Side-chain swaps in a nanobody against a UspA domain-containing protein

The target is a UspA domain-containing protein from Sutterellaceae, with the sequence: MAGVKVLVTTDGSNLSDKAIDTAIDLTKQLGGELIGMTSVVGEAPTGGFEAEDAAVRDRLAAISRKAAEKGVPCEVVAEHADAIWKGVLACAVRHDVSFIVMASRGLGSIGSFLLGSETQKVLHQVDRPVLIVR

The starting binder is a nanobody, numbered sequentially rather than by an antibody scheme: EVQVVESGGGLVQPGGSLRLSCAASGFASSVRFILIGWYRQAPGNQHERVAIIVGPSRTFYPDSVKGRFTISRDNAKNTGYLQMNSLKSEDTAVYYCATLLYGLEIDPQVYWGQGTQVTVSS

Folding the sequences together gives this model.
């Protein structure tokens, strides 16, 4: 099983749902494993995953369910950090992922291109490929 | 349209060497290889991943080939390579190249070649 690990991050938005679907499909085609994450600002709760907010648990469960439906091995994690982008990078390093799949932030106007500030910070700091779903 | 073609397979004696090539074409110059992987399938077996290169230099090999196989890429030629040394009869299989391509005009997709036969026999 050493090989392709794919990291996908979600903030619960429709666009991040597209990123999840893309990541699952790529992982399946490559015969890899998926790490599904959401980044949470602040300290990890005492008591582990069951002490996470319901919204956090629901986002991660959705990734796990979609991956299972497609037969893709998946681990999910709530990554706590003092910034969203820091959580993404920390998770990528800890799991030694091959590449990251993430959504661009939504368009606020009729621009042809707009990346959210967290996505931009990930791209500035990352040492591995990042695939942006639009 | 995107095409991926493997070459370099053939018949070789145990202990011998082969170099496989994986050439990709049919896409704009702004499209990049994110990942190149070599997979193999012997009759009656599932596909086995034997080499992956992610980005410019991050490589992964299973223990069955580590130290004998080396994956590399040449971005100018849109080509990946698998150098196979110290070949064993157990390496006999059809070898497939998978490429993950990404760019402005193409959604992320994995493209597979048709395969090239490698036979190691005395």
């Amino acid at each position: 099983m050493a090989g392709v690990k794919v990291l996908v991050t979600t903030d619960g938005s429709n666009l991040s749902d597209k990123a999840i679907d893309t990541a699952i499909d790529l992982t399946k085609q490559l015969g890899g494993e998926l790490i599904g994450m959401t980044s949470v600002v602040g300290e990890a709760p005492t008591g582990g995953f069951e002490a996470e907010d319901a919204a956090v648990r629901d986002r991660l469960a959705a990734i796990s369910r979609k991956a299972a439906e497609k037969g893709v091995p998946c681990e999910v994690v709530a990554e706590h950090a003092d910034a969203i982008w820091k959580g993404v990078l920390a998770c990528a390093v800890r799991h030694d992922v091959s590449f990251i799949v993430m959504a661009s932030r939504g368009l606020g106007s009729i621009g042809s291109f707009l990346l959210g500030s967290e996505t931009q910070k990930v791209l500035h700091q990352v040492d591995r490929p990042v695939l942006i779903v639009r | 349209e995107v095409q991926v073609v493997e070459s370099g397979g053939g018949l070789v004696q145990p202990g011998g060497s082969l170099r496989l090539s994986c050439a990709a074409s049919g896409f704009a110059s702004s499209v990049r290889f994110i990942l190149i992987g070599w997979y193999r399938q012997a009759p009656g077996n599932q596909h086995e991943r034997v080499a992956i290169i992610v980005g410019p230099s991050r490589t992964f090999y299973p223990d069955s080939v580590k130290g004998r196989f080396t994956i590399s890429r040449d971005n100018a030629k849109n080509t990946g390579y698998l150098q196979m040394n110290s070949l064993k009869s157990e390496d006999t299989a059809v070898y497939y190249c998978a490429t993950l391509l990404y760019g402005l005009e193409i959604d992320p997709q994995v493209y597979w070649g048709q395969g090239t036969q490698v036979t190691v026999s005395s």

All structures here are computed, so every effect on binding is a prediction rather than a measurement.

The first mutant carries Q109R in CDR3, where the binder's Gln109 only grazes target Leu26. It should bind as avidly as the starting design, which serves as the reference until a mutant improves on it. Arg109 makes the same glancing contact, so the added charge seems to find no partner. The swap is not kept.

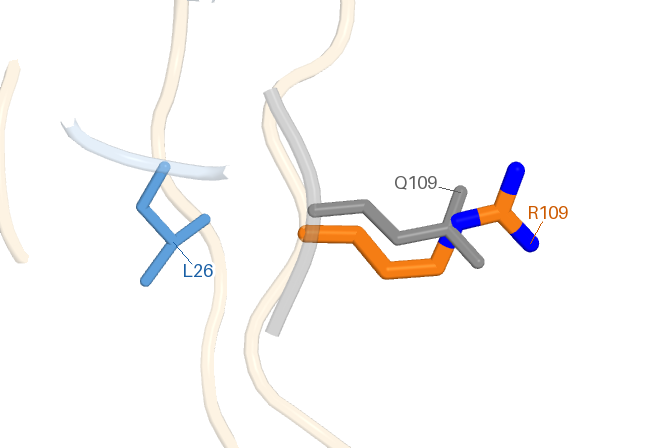
Q109R beside target Leu26, with the old side chain in gray, the new one in orange and the target in blue. These views use one predicted model apiece and draw its polar contacts as dashes; the text follows the consensus of the predictions, so the two can differ.

Next, V54I is examined, at a CDR2 valine that rests against target Ser98 and Pro129. Predicted binding is unaffected, and the reference stands. Ile54 keeps both partners, while binder Phe60 gains contact with target Ala2 and binder Leu35 loses target Phe99. The site apparently has room for a slightly larger branched, nonpolar side chain.

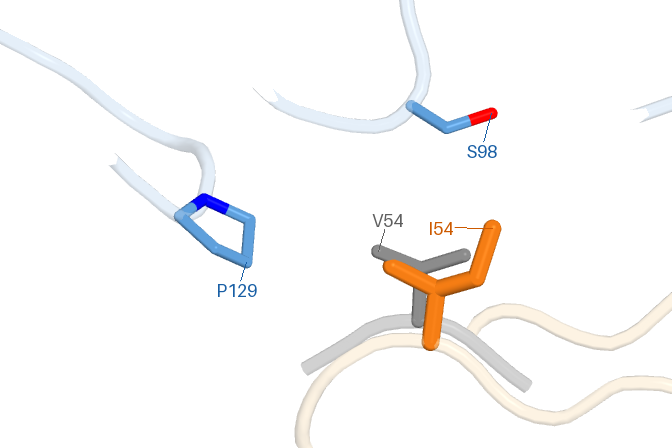
V54I with target Ser98 and Pro129.

The swap Y102S replaces a CDR3 tyrosine that lies against target Leu131 and hydrogen-bonds to the backbone of target Ile132. The modeled hold on the target is tighter, and this mutant becomes the reference. Ser102 has no stable contact with the target, so the contacts do not explain the gain. Possibly the bulky ring constrains the loop in a way that costs more than its interactions return.

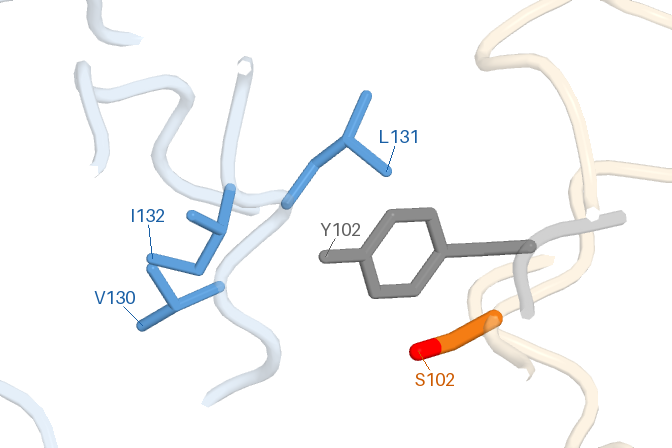
Y102S with target Val130, Leu131 and Ile132.

In L100Q, an amide replaces the CDR3 leucine that sits against target Leu26 and Phe99. Modeling suggests that the binder loses much of its affinity, and the swap is dropped. No reliable bound arrangement emerges. A likely reason is that glutamine must shed water to enter this hydrophobic patch, whose side chains offer no hydrogen bonds in exchange.

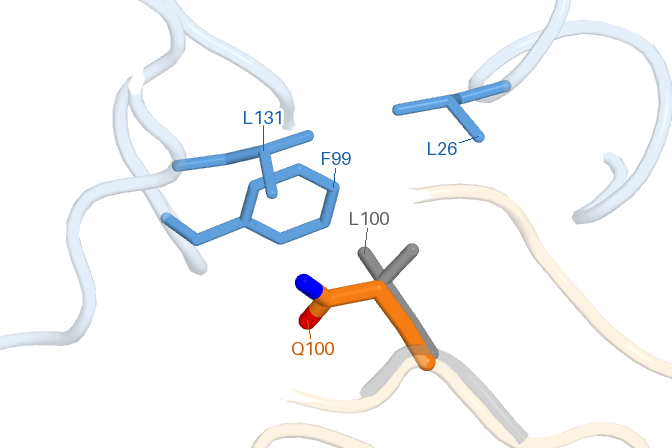
L100Q, overlaid on the reference pose, with target Leu26, Phe99 and Leu131.

Binder Pro108, also in CDR3, contacts target Thr22 and Leu131. With P108L, binding is expected to decrease relative to the reference, so proline stays. Leu108 reaches the same residues, and binder Leu100 gains target Leu131, but binder Ile34 loses target Phe99. Since the local partners are unchanged, proline may matter chiefly for its compact ring, which restricts the loop's backbone.

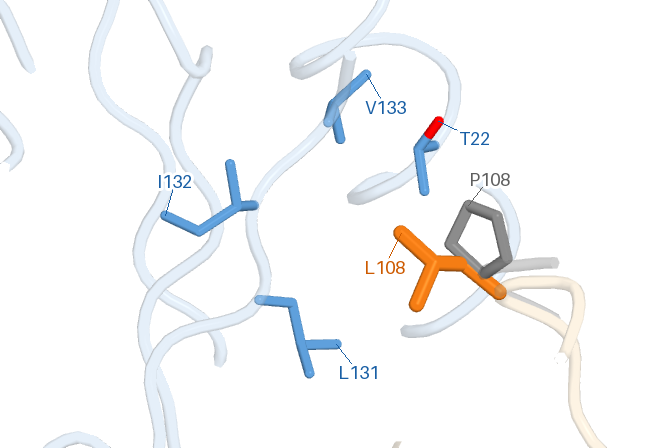
P108L with target Thr22, Leu131, Ile132 and Val133.

R58D reverses a charge in CDR2. The binder's Arg58 forms a salt bridge with target Asp96 and a hydrogen bond to the backbone of target Val97, but also lies near the positive target Arg128. The mutant should bind as avidly as the reference, which is retained. Asp58 merely brushes target Met1, and binder Val110 picks up target Leu26. Relief from repulsion may offset the lost bonds, leaving arginine with little net value.

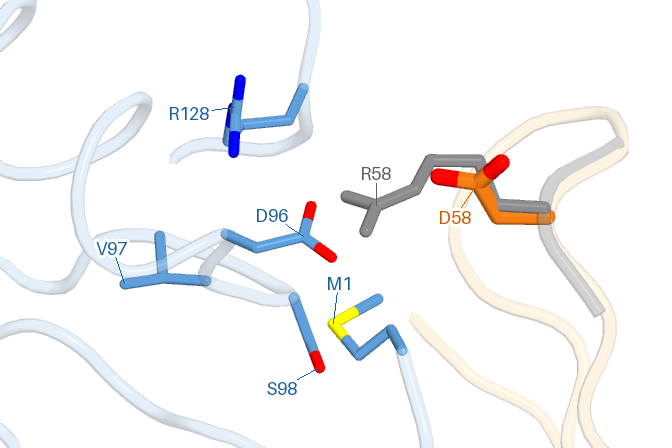
R58D with target Met1, Asp96, Val97, Ser98 and Arg128.

Here L35I is examined, at a CDR1 leucine nestled among target Val4, Leu30 and Phe99. Computed binding is diminished, and leucine is kept. Ile35 touches the same residues, so the contacts alone do not account for the loss. Moving the branch closer to the backbone may spoil the fit even though size and hydrophobicity are preserved.

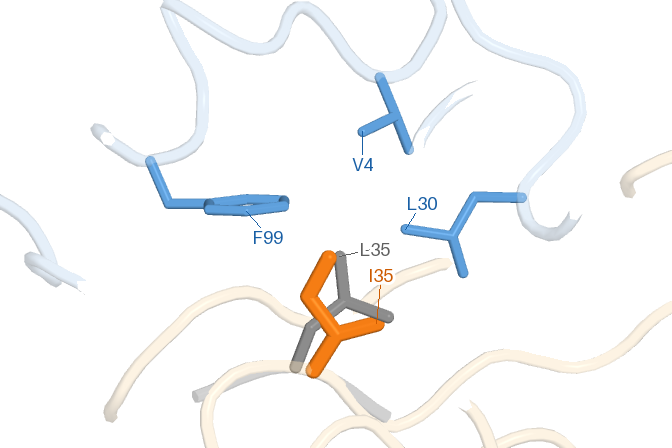
L35I with target Val4, Leu30 and Phe99.

The next mutant is V54R+A98G. Binder Val54 leans on target Ser98 and Pro129, while binder Ala98 just reaches target Leu30. The predicted hold is far looser, and neither swap is kept. Arg54 retains target Ser98, loses Pro129, pairs with Asp96 and bonds to the Val97 backbone, near the like charge of Arg128. Binder Arg58 loses its own bond to that backbone, Gly98 makes no lasting contact, and binder Leu100 gains target Leu131. Competition between the binder's arginines could be responsible, as could a backbone loosened by glycine.

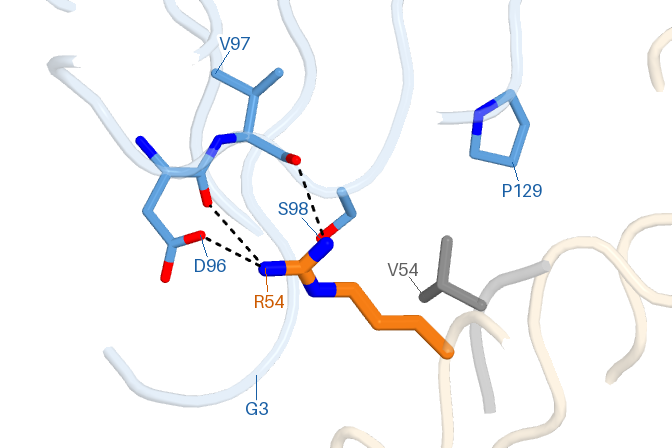
V54R with target Gly3, Asp96, Val97, Ser98 and Pro129.

I34M+L100F alters binder Ile34, which meets target Phe99, Pro129 and Leu131, and binder Leu100, which meets target Leu26 and Phe99. Modeling suggests a large loss of affinity, and the reference is unchanged. The mutant cannot be placed on the target with confidence. Both replacements are hydrophobic, which points to a problem of shape, although this pair alone cannot show which swap causes it.

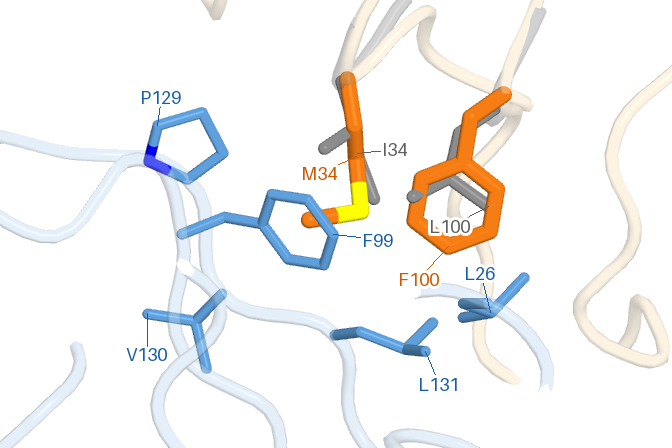
I34M+L100F with target Leu26, Phe99, Pro129, Val130 and Leu131.

Binder Leu101 has only a marginal contact with target Leu131. With L101V, binding is expected to stay level with the reference, and the swap is not adopted. Val101 has no persistent partner. Elsewhere, binder Leu100 gains target Leu131, the backbone of binder Leu104 bonds to target Arg134, and binder Asp107 pairs with target Lys18, while binder Ile34 loses target Phe99. The loop seems to adjust without net benefit.

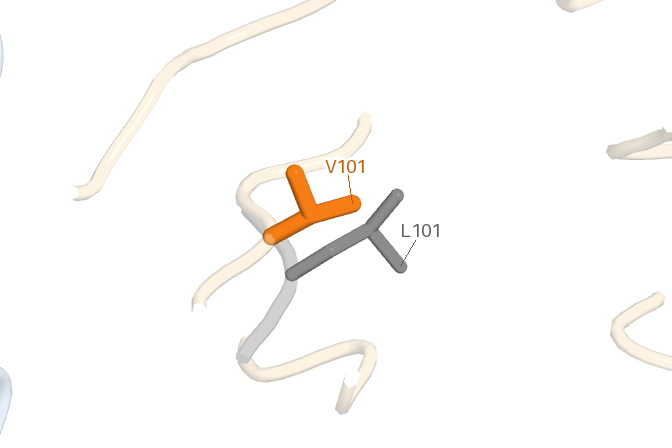
L101V, with no target residue near enough to be drawn.

I52L+R58I changes two CDR2 residues. Ile52 touches target Val4, and Arg58 bonds to target Asp96 and Val97 near Arg128. This binder should bind far less avidly than the reference and is set aside. Leu52 still meets target Val4, but Ile58 has no steady partner. Binder Leu35 loses target Val4, and target Leu30 loses its packing with binder Tyr39 and its backbone bond to binder Arg49, although the backbone of binder Val110 gains a bond to target Gln29. Because R58D is tolerated, disturbed packing is a likelier cause than the missing salt bridge, but either swap could produce it.

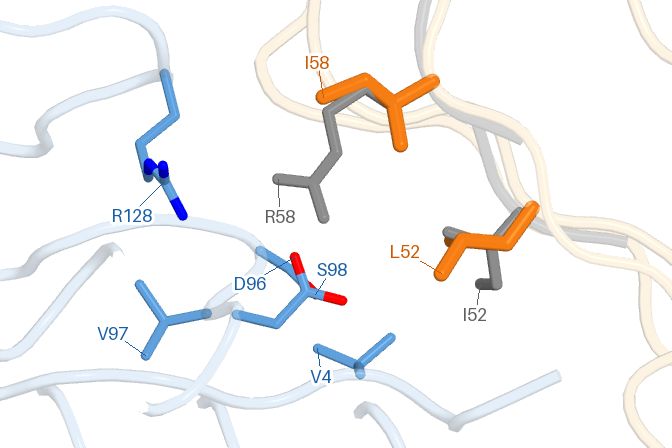
I52L+R58I with target Val4, Asp96, Val97, Ser98 and Arg128.

The pair L35G+R58E is examined next. It removes the binder side chain lying against target Val4, Leu30 and Phe99, and reverses the charge facing target Asp96, Val97 and Arg128. Binding is predicted to be diminished, so the reference stays. Gly35 has no stable contact, Glu58 rests on target Ser98, and the binder shifts position. Among other changes, binder Phe60 reaches target Val4, while binder Ile34 and Val54 lose target Phe99 and Pro129, respectively. Given the results of L35I and R58D, the missing leucine is the more plausible cause, though it is not isolated here.

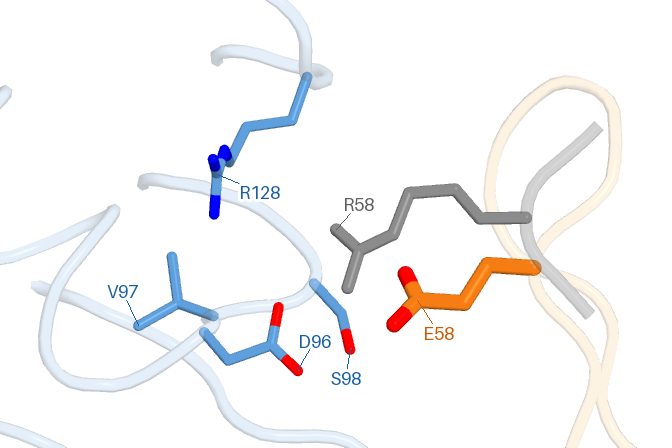
R58E with target Asp96, Val97, Ser98 and Arg128.

L100F is now made alone, at the binder leucine that contacts target Leu26 and Phe99. The computed hold is far looser, and the swap is rejected. Again no dependable pose is found. Phenylalanine is therefore enough to cause a loss like that of I34M+L100F, and the effect of I34M remains unknown. Together with L100Q, this suggests a site that needs a nonpolar side chain but cannot accommodate an aromatic ring.

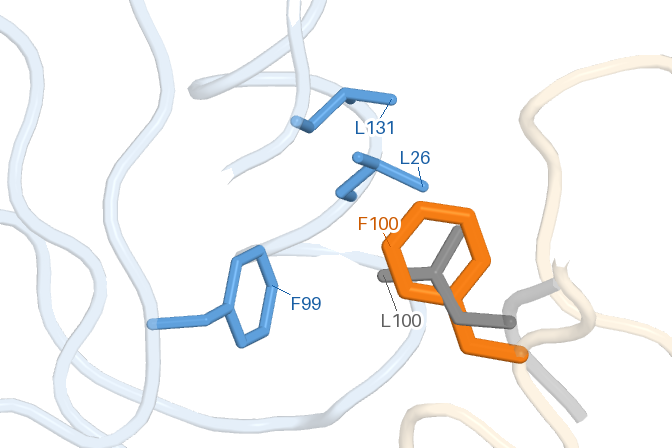
L100F with target Leu26, Phe99 and Leu131.

V54N puts a small polar residue where the binder's valine meets target Ser98 and Pro129. Modeling suggests that the binder loses affinity, and valine remains. Asn54 touches target Ser98 and hydrogen-bonds to its backbone, but gives up target Pro129, and binder Arg58 loses its bond to target Val97. Nonpolar contact with the proline may be worth more than the new bond, since valine and isoleucine keep it whereas asparagine and arginine do not.

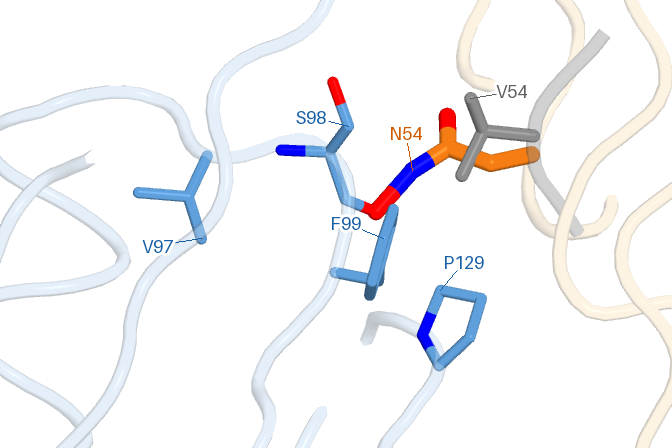
V54N with target Val97, Ser98, Phe99 and Pro129.

F33I+Q109R combines a swap at binder Phe33, a CDR1 residue with no steady target contact, with one at binder Gln109, which skims target Leu26. Binding is expected to increase, and this mutant, which also carries Y102S, becomes the reference. Ile33 still has no partner, and Arg109 still only skims the target. However, binder Asp107 gains a salt bridge to target Lys18 and contact with target Val133, and binder Leu100 gains target Leu131, while binder Ile34 loses target Phe99. The benefit may come indirectly through loop conformation, but similar changes accompany the neutral L101V, so these contacts are an incomplete explanation. Q109R alone is neutral in the starting design and F33I is never tested alone, so neither can take sole credit.

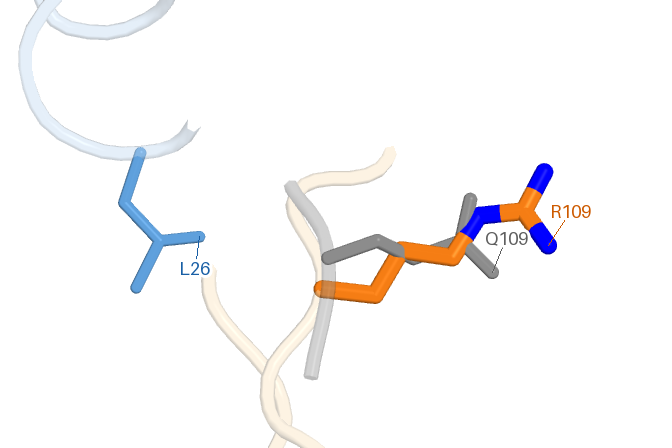
Q109R in the F33I+Q109R mutant, with target Leu26.

P56E+G103S changes binder Pro56, which has no regular target contact, and binder Gly103, which lightly touches target Arg134. The mutant should bind as avidly as the reference and is not carried forward. Glu56 finds no partner, Ser103 grazes target Ile132, and binder Leu104 gains contact with that same residue. Both positions appear peripheral enough to tolerate these swaps.

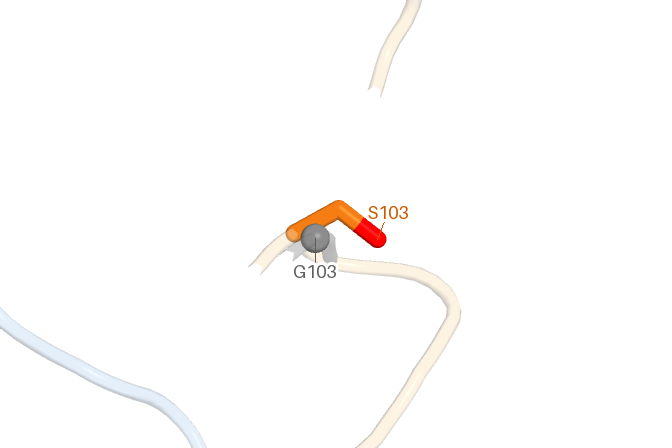
G103S, with no target residue close enough to be shown.

The best design overall is F33I+Y102S+Q109R, which is predicted to bind far better than the start and has a confidently modeled interface. Its sequence is: EVQVVESGGGLVQPGGSLRLSCAASGFASSVRIILIGWYRQAPGNQHERVAIIVGPSRTFYPDSVKGRFTISRDNAKNTGYLQMNSLKSEDTAVYYCATLLSGLEIDPRVYWGQGTQVTVSS

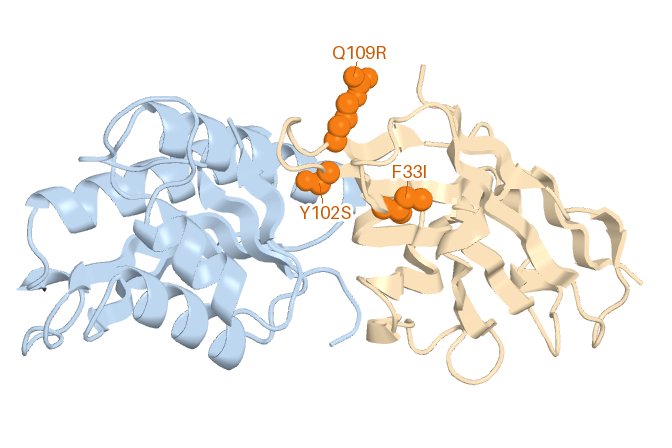
The final complex, with the target in pale blue, the binder in pale orange and the side chains that differ from the start as orange spheres.

The predictions favor a binder that covers the target's hydrophobic surface with closely fitting aliphatic side chains. Leucine is preferred at binder position 100, against target Leu26, Phe99 and Leu131, and at position 35, against target Val4 and Leu30. Binder position 54 suits valine or isoleucine against target Pro129, and position 108 suits proline against target Thr22, Leu131 and Val133. Binder Ile34, Ile52 and Val110 extend this surface, although none is varied alone.

Around that core, binder Tyr39, Arg49 and Trp112 hydrogen-bond to the target stretch from Gln29 to Gly31, binder Asp107 pairs with target Lys18, and binder Leu104 and Asp107 bond to target Arg134. The individual worth of these bonds is untested, and the salt bridge of binder Arg58 appears dispensable. The models also favor serine over tyrosine at binder position 102, and Ile33 together with Arg109, though none of these grips the target directly. They argue against a polar or aromatic residue at binder position 100, a polar one at 54, leucine in place of Pro108, and reshaping or removing the side chain of Leu35.